# Minibinder substitutions against demethylmenaquinone methyltransferase

The target is demethylmenaquinone methyltransferase from Corynebacterium kroppenstedtii.

Target sequence: MARATLEKKPREVARMFDAVGKKYDLTNTVLTGGIDTLWRKATRKRLDPKPGEKVVDLAAGTGVSTAELSKSGALVVGCDFSLGMLKAGRHRNVPLVAGDGLNLPFADNTFDAATISFGLRNFGDTAAGLREIARVVKPGGRLTVCEFSTPVIPVFSTIYTEYLMRALPTVAKIVSSDPESYVYLAESIRAWPDQETLARIIQSAGWKEVGWRNLTGGIVALHSATKPR

Starting binder: HEELIKEVREFLHDIFDPKRLKAMPGRLVITLNGNIYYLYVSPEDNPQEDIEGVTSLTLLLYDEDGNLLGVFKFN

Predicted structure:
């Protein structure tokens, strides 16, 4: 029953968004997958890796963002739990390491920076994951977290969820092949803390100078933090 | 295989240490230069050894197909 209700809601929201989209001619450029490119660009700019730095990219998947970050000249290492993702990403010629986000294989105090995009919400224990990231980051090192969050305009939250499914090719492929994956994504986003609550969780895990920037009206939030010296 | 082992050792030295690798529950899986490698801690290392005192390990390097490519010491 709940799944059928959620599937019904996306159709109703899609009709509403079609009307809004004609008024604002953003749908053709952004909906085809360009919006996640903008989020990755914002993350890369905030992280600002430099030549000579070591950076870990967590939940890296096939290493798309890992490869983009490596253009900075920093040593960027991707880490993902899935061996299948490492196999699929080997053509990018970036270092990928298999690892559990709650028990990373890296040495203490190794990386100048850590980043995690669209993976933290899937950790079984968010605070433990953030503490483990802090372990591998050098004192004074930096963190960015890019994740789905709470839209600043609540009436558009269902509309933006539907367009996120289309703008993220990996998510769109999963949803078209398995409607229950859409339910999981929507439920995991709804259960995820808002921007301020996530900032408090990051701080509770030992990070300082925690702040955030809303992307796409708060549909995504980019948090940043520093490991104490 | 000497050049590969040298490259793998250098990569490991940048971001790992013997104590952490010994504490891992299983193998380490990495990609390097477009290839997948498996790294195991040698069974000959004493499992009762104090992890806090570990300064070196013997590692077994395998390719994706399970072929042993080399054995080397990692400090």
């Amino acid at each position: 029953m709940a799944r059928a209700t959620l599937e019904k809601k996306p159709r109703e929201v899609a009709r509403m968004f079609d009307a809004v989209g004609k008024k604002y001619d953003l749908t053709n450029t952004v909906l085809t997958g360009g919006i996640d490119t903008l989020w990755r660009k914002a993350t890369r700019k905030r992280l600002d890796p430099k030549p000579g730095e070591k950076v870990v990219d967590l939940a890296a998947g096939t290493g798309v963002s890992t490869a983009e970050l490596s253009k900075s000249g920093a040593l960027v290492v991707g880490c993902d739990f899935s061996l299948g993702m490492l196999k699929a990403g080997r053509h990018r010629n970036v270092p990928l390491v298999a690892g559990d986000g709650l028990n990373l294989p890296f040495a203490d105090n190794t990386f100048d920076a850590a980043t995690i995009s669209f993976g933290l919400r899937n950790f079984g224990d968010t605070a433990a994951g953030l503490r483990e990231i802090a372990r591998v980051v050098k004192p004074g090192g930096r963190l960015t977290v890019c994740e789905f969050s709470t839209p600043v305009i609540p009436v558009f939250s269902t509309i933006y969820t539907e367009y996120l499914m289309r703008a993220l090719p990996t998510v769109a492929k999963i949803v078209s092949s398995d409607p229950e994956s859409y339910v999981y994504l929507a439920e995991s986003i709804r259960a995820w803390p808002d921007q301020e609550t996530l900032a408090r969780i990051i701080q509770s895990a030992g990070w300082k100078e925690v702040g955030w920037r809303n992307l796409t009206g708060g549909i995504v939030a980019l948090h940043s933090a520093t490991k104490p010296r | 295989h000497e050049e590969l082992i040298k490259e793998v050792r250098e990569f490991l030295h940048d971001i790992f240490d013997p104590k952490r690798l010994k504490a891992m529950p299983g193998r380490l899986v990495i990609t390097l230069n477009g290839n997948i490698y498996y790294l195991y801690v040698s069974p000959e290392d004493n499992p009762q050894e104090d992890i806090e005192g570990v300064t070196s390990l013997t590692l077994l390097l395998y390719d994706e197909d399970g072929n042993l490519l080399g054995v080397f010491k990692f400090n």

All structures and outcomes here are computed predictions, unconfirmed by experiment.

## Step 1

Problem. The template, meaning the best design so far, is initially the starting binder. Do Arg20His, Leu28Trp and Glu64Asp give the target a stronger partner?

Solution. No, a far weaker one is predicted. In the template, binder Arg20 hydrogen-bonds to target Asn103 and Leu104 and pairs with Glu132, binder Leu28 rests on target Pro105, and binder Glu64 pairs with target Arg90. The variant cannot be placed reliably, and no single substitution can be blamed.

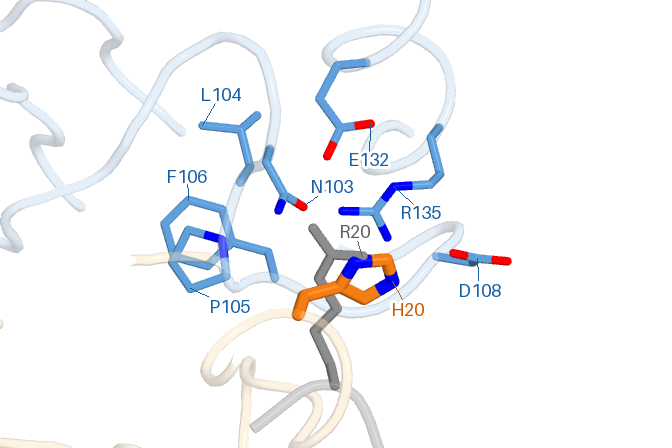
Arg20His near target Asn103, Leu104 and Glu132, with the old side chain gray, the new one orange and target residues blue. The close-ups each come from a single predicted structure, whose polar contacts are dashed; the discussion ignores those that don't recur across predictions.

## Step 2

Problem. With Phe16Trp, is binding tightened or loosened?

Solution. Loosened, by the look of the prediction. Either ring in this binder loop meets target Val97, Pro105 and Phe106, and tryptophan adds a hydrogen bond to the Pro105 backbone. However, binder Phe11 leaves target Val97, suggesting that the larger ring disturbs neighboring packing.

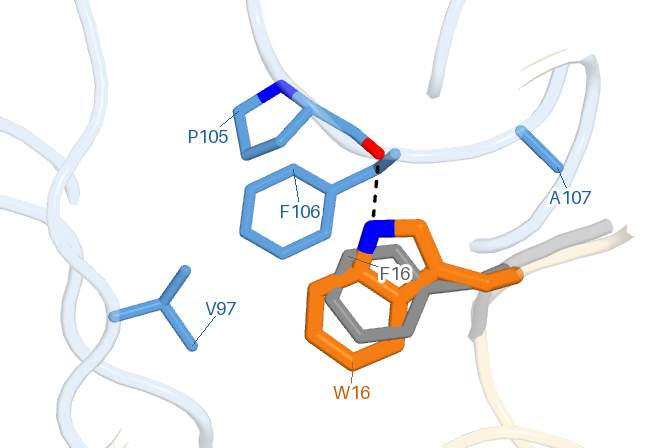
Phe16Trp beside target Val97, Pro105 and Phe106.

## Step 3

Problem. Evaluate Ile36Asn: better binder, worse binder, or equivalent?

Solution. A far worse binder, as modelled. Ile36, on the binder's second strand, lies against target Lys87 and Arg90. A short, neutral amide may suit neither their hydrocarbon stems nor their charged tips, but the variant's placement is too uncertain to tell.

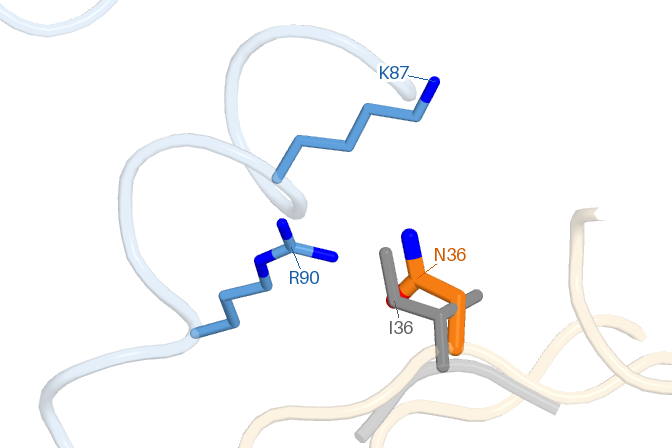
Ile36Asn beside target Lys87 and Arg90.

## Step 4

Problem. Could you check whether Thr31Arg gives the target a stronger partner than the template?

Solution. It gives a weaker one, in the prediction. Threonine, on the binder's first strand, touches target Leu86 and Leu96 and hydrogen-bonds to the backbone of Val94 and Leu96. Arginine instead reaches the target backbone at Thr62, Leu86, Gly89 and Arg92. Those bonds may not repay the cost of confining a long, charged side chain.

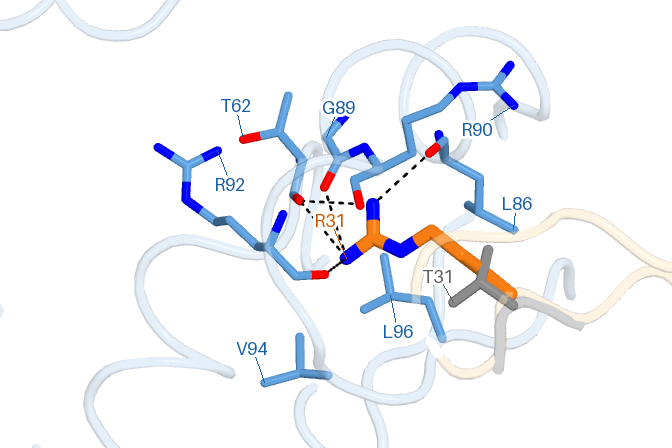
Thr31Arg among target Thr62, Leu86, Gly89, Arg92 and Leu96.

## Step 5

Problem. Does Glu64Trp tighten or loosen binding?

Solution. It is expected to loosen it. This binder loop gives up its salt bridge with target Arg90 for contacts with target Arg11, Ala14 and Lys87. Negative charge apparently serves this basic patch better than aromatic bulk.

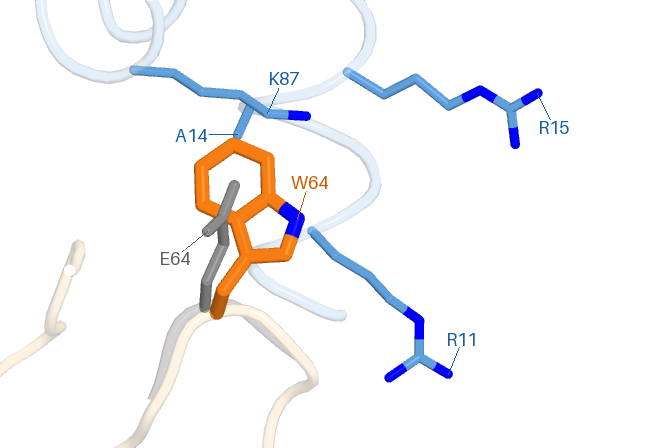
Glu64Trp near target Arg11, Ala14 and Lys87, with the old binder laid onto the new pose.

## Step 6

Problem. Evaluate Asp14Tyr with Arg20Trp: better, worse, or equivalent?

Solution. Far worse, as computed. Binder Tyr14 keeps aspartate's contacts with target Lys54 and Leu75. Binder Trp20 lies on target Ala107 and Asp108 without arginine's hydrogen bonds or salt bridge, and binder Ile15 loses its backbone bond to target Ala107. These polar losses are a plausible cause, though neither substitution is tested alone.

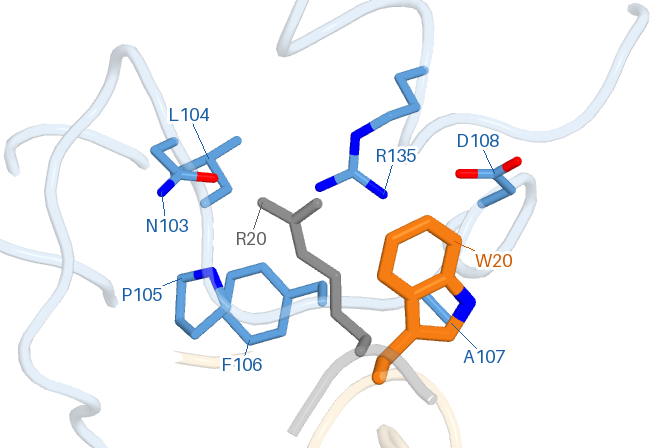
Arg20Trp near target Asn103, Ala107 and Asp108.

## Step 7

Problem. Do Ile15Phe and Ile36Glu give the target a stronger partner?

Solution. No, a roughly equivalent one is predicted, so the template stays. Binder Phe15 gains target Lys54 and Leu75 but leaves Thr110, while binder Glu36 exchanges packing for a salt bridge with target Lys87. The binder's Thr31 side chain also loses its hydrogen bonds, so gains and losses may cancel.

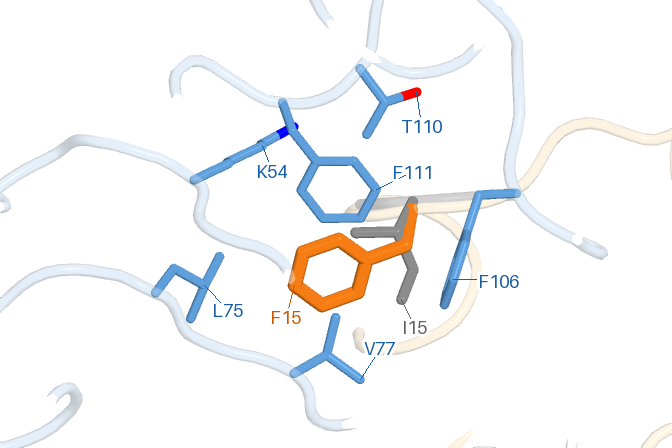
Ile15Phe among target Lys54, Leu75, Val77 and Phe111.

## Step 8

Problem. With Asp14Gln, Arg20Phe and Val29Tyr, is binding tightened or loosened?

Solution. Greatly loosened, according to the prediction. Binder Gln14 keeps aspartate's contacts, and binder Tyr29 retains the backbone bond to target Ala98 while reaching Leu83. Binder Phe20 touches target Phe106, Ala107 and Arg135 but cannot reproduce arginine's polar bonds. That loss is a suspect, although the substitutions cannot be separated.

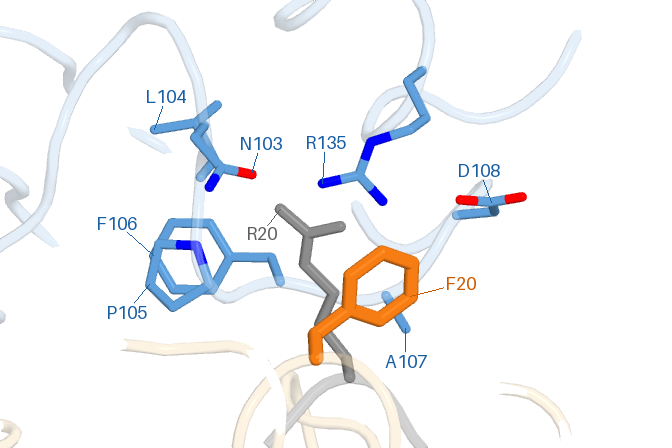
Arg20Phe near target Phe106, Ala107 and Arg135.

## Step 9

Problem. Evaluate Tyr38Ile: better binder, worse binder, or equivalent?

Solution. A slightly better binder is predicted, and it becomes the template. Tyrosine, on the binder's second strand, only grazes target Leu83, whereas isoleucine meets target Val13 and Met16. Binder Arg27 also reaches that methionine. A compact hydrophobic side chain may let the target's N-terminal region settle closer.

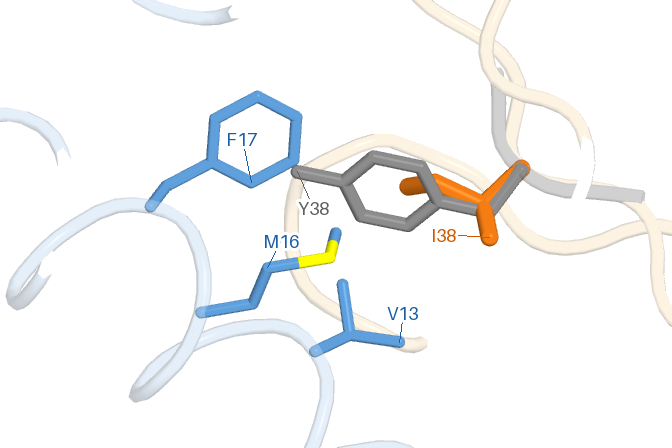
Tyr38Ile near target Val13, Met16 and Phe17, with the old binder laid onto the new pose.

## Step 10

Problem. Does Asn33Gly give the target a stronger partner than the template?

Solution. No, a weaker one, as modelled. Either residue merely brushes target Asn93, so direct contacts explain little. Binder Arg27, Ile36 and Ile38 lose contacts with the target's N-terminal region, perhaps because glycine makes the binder loop more flexible.

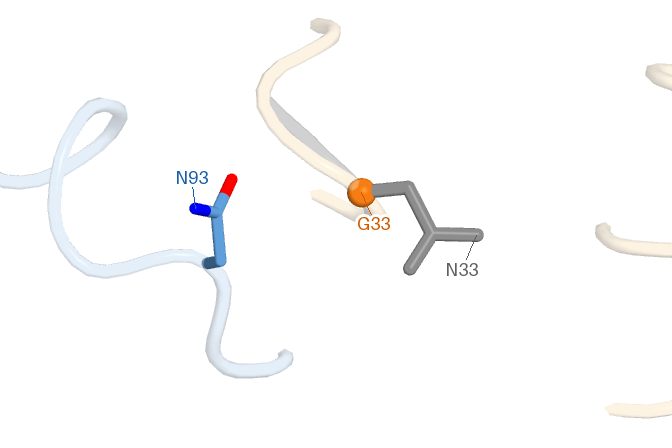
Asn33Gly beside target Asn93.

## Step 11

Problem. With Asp14Glu and Thr31Ile, is binding tightened or loosened?

Solution. Tightened, by the look of the prediction, and both enter the template. Glu14, in the binder's first helix, keeps aspartate's contacts and adds a salt bridge with target Lys54. Binder Ile31 keeps threonine's contacts with target Arg90 and Leu96 and adds Leu86. Longer reach toward a positive charge and nonpolar packing between leucines could each contribute.

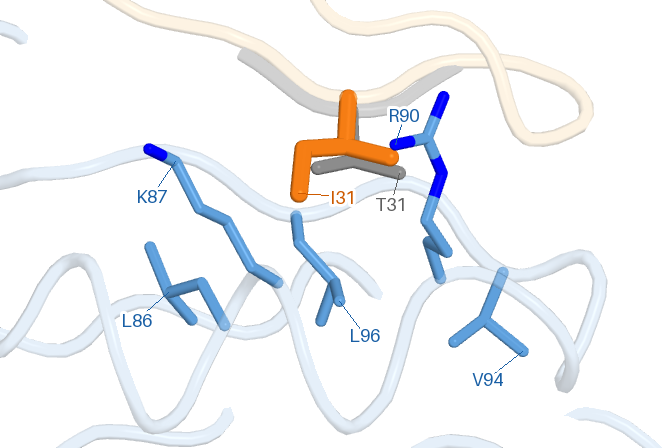
Thr31Ile among target Leu86, Arg90 and Leu96.

## Step 12

Problem. Evaluate Ile15Phe, Ile36Val and Pro47Ala together: better, worse, or equivalent?

Solution. Slightly better, as computed, and all three are carried forward. Binder Phe15 retains isoleucine's contacts with target Val77, Phe106, Thr110 and Phe111 and extends to Lys54 and Leu75. Binder Val36 keeps target Lys87 but leaves Arg90, and binder position 47 makes no lasting contact. Fuller coverage of the hydrophobic patch may explain the small gain, but the credit cannot be assigned.

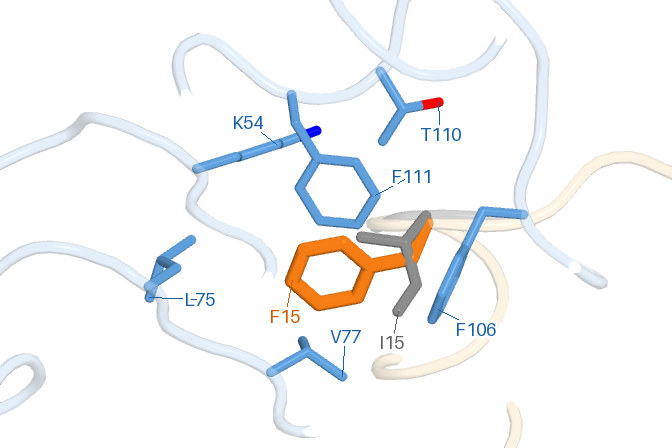
Ile15Phe among target Leu75, Val77, Phe106, Thr110 and Phe111.

## Step 13

Problem. Could you check whether His1Phe with Val71Thr gives the target a stronger partner?

Solution. The predicted partner is about equivalent, and neither substitution is kept. Neither binder position touches the target consistently, before or after, which probably explains the indifference.

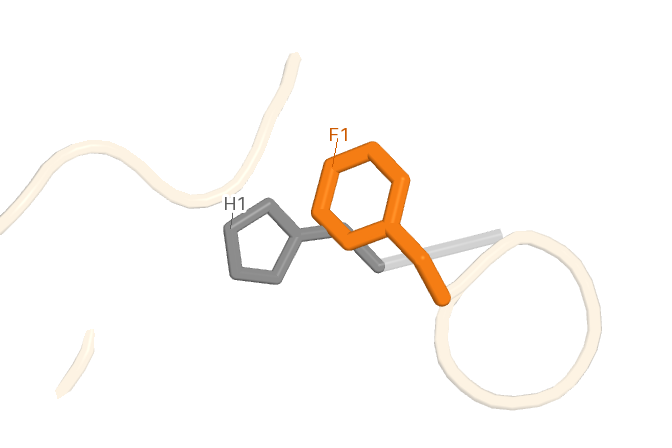
His1Phe, with no target residue close enough to draw.

## Step 14

Problem. With Phe15Glu, Arg20Tyr and Met24Gln, is binding tightened or loosened?

Solution. Loosened, in the prediction. Binder Glu15 abandons the hydrophobic patch and pairs with target Lys54, which loses its bonds to binder Glu14. Binder Tyr20 trades arginine's polar bonds for a hydrogen bond to target Asp108, while binder Gln24 stays on target Pro105 and bonds to the Asn103 backbone. The new bonds probably fail to offset these combined losses.

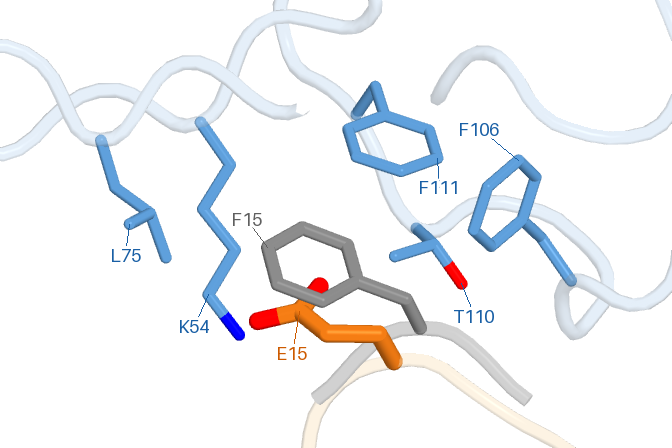
Phe15Glu near target Lys54, Leu75 and Phe111, with the old binder laid onto the new pose.

## Step 15

Problem. Evaluate Phe15Tyr, Leu21Ile and Leu68Phe: better binder, worse binder, or equivalent?

Solution. About equivalent, as modelled, so the template stands. Binder Tyr15 keeps much of the ring's packing but leaves target Leu75 and Phe106. Binder position 21 still only skims target Pro105, and binder position 68 has no stable contact. Binder Arg20 swaps its usual polar partners for target Asp108, suggesting that it has alternatives.

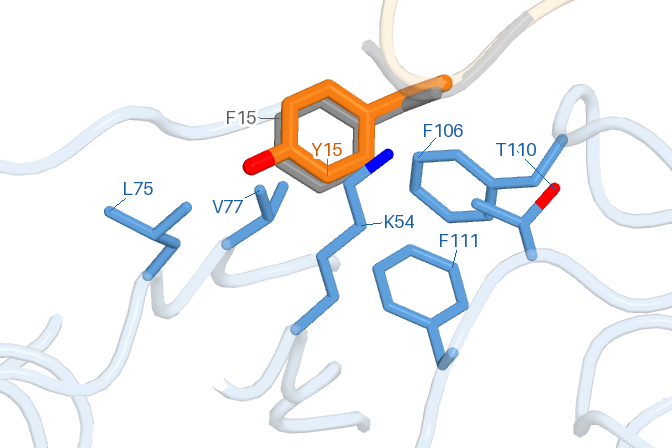
Phe15Tyr among target Lys54, Val77, Thr110 and Phe111.

## Step 16

Problem. Do Asn33Asp, Val36Glu and Phe72Ile give the target a stronger partner?

Solution. No, a comparable one is predicted, and the template is unchanged. Binder Glu36 replaces valine's packing against target Lys87 with a salt bridge, possibly an even trade. Binder position 33 still hardly meets target Asn93, and binder position 72 has no consistent partner.

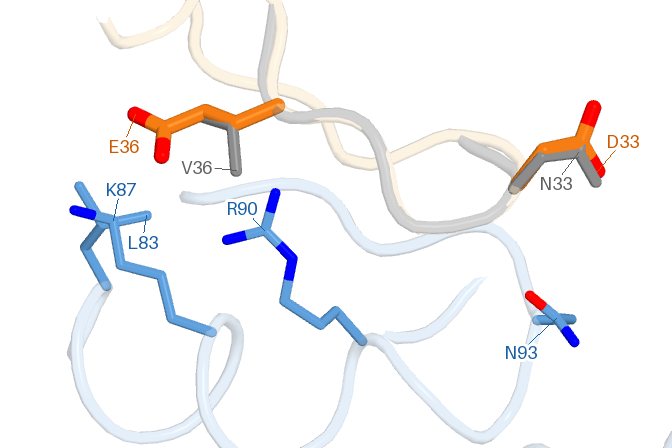
Val36Glu and Asn33Asp near target Lys87, Arg90 and Asn93.

## Step 17

Problem. With Phe16Ile, Arg20Thr and Val29Leu, is binding tightened or loosened?

Solution. Seemingly neither, as computed, so none is kept. Binder Ile16 holds target Phe106 but loses Val97 and Pro105. Binder Thr20 touches that proline without arginine's polar bonds, while binder Leu29 adds packing against target Leu83 and Ala98, which may compensate. Losing Arg20 is therefore tolerable in at least this combination.

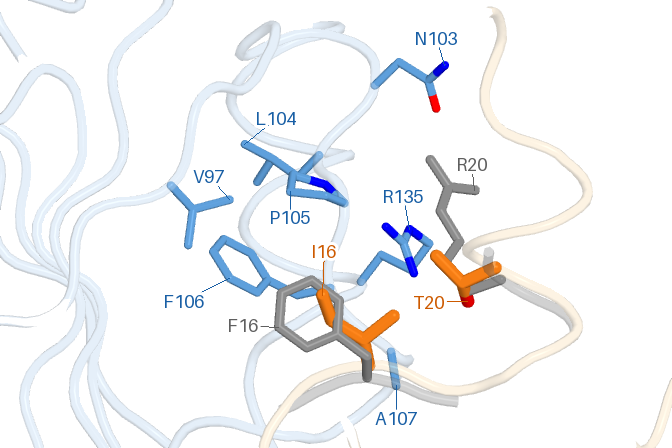
Arg20Thr and Phe16Ile near target Val97, Pro105 and Phe106.

## What the target wants from a binder

The best design is the template from step 12, predicted to bind far better than the start. It carries Asp14Glu, Ile15Phe, Thr31Ile, Ile36Val, Tyr38Ile and Pro47Ala.

Final binder: HEELIKEVREFLHEFFDPKRLKAMPGRLVIILNGNVYILYVSPEDNAQEDIEGVTSLTLLLYDEDGNLLGVFKFN

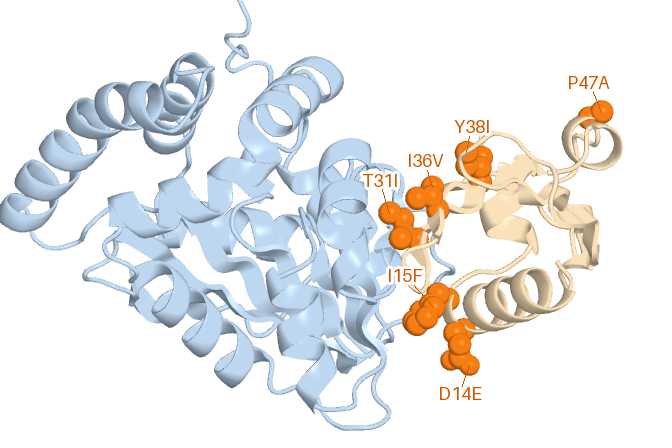
The final complex, with the target pale blue, the binder pale orange and side chains that differ from the start as orange spheres.

The predictions favor a hydrophobic center, with binder Phe11, Phe15 and Phe16 covering target Val77, Val97, Phe106 and Phe111. Beside it, binder positions 29 and 31 form backbone bonds with target Ala98 and Leu96. Isoleucine appears to suit binder position 31 and is slightly preferred to tyrosine at 38.

Around this center they favor complementary charges: binder Glu14 with target Lys54, binder Arg20 with target Glu132, and binder Glu64 with target Lys87 and Arg90. Binder position 36 seems to accept either branched hydrophobic packing or a glutamate.

They disfavor tryptophan at binder position 16 or 64, arginine at 31, glycine at 33 and especially asparagine at 36. Glutamate at 15 and aromatic rings at 20 also look best avoided, although that evidence comes only from combined substitutions.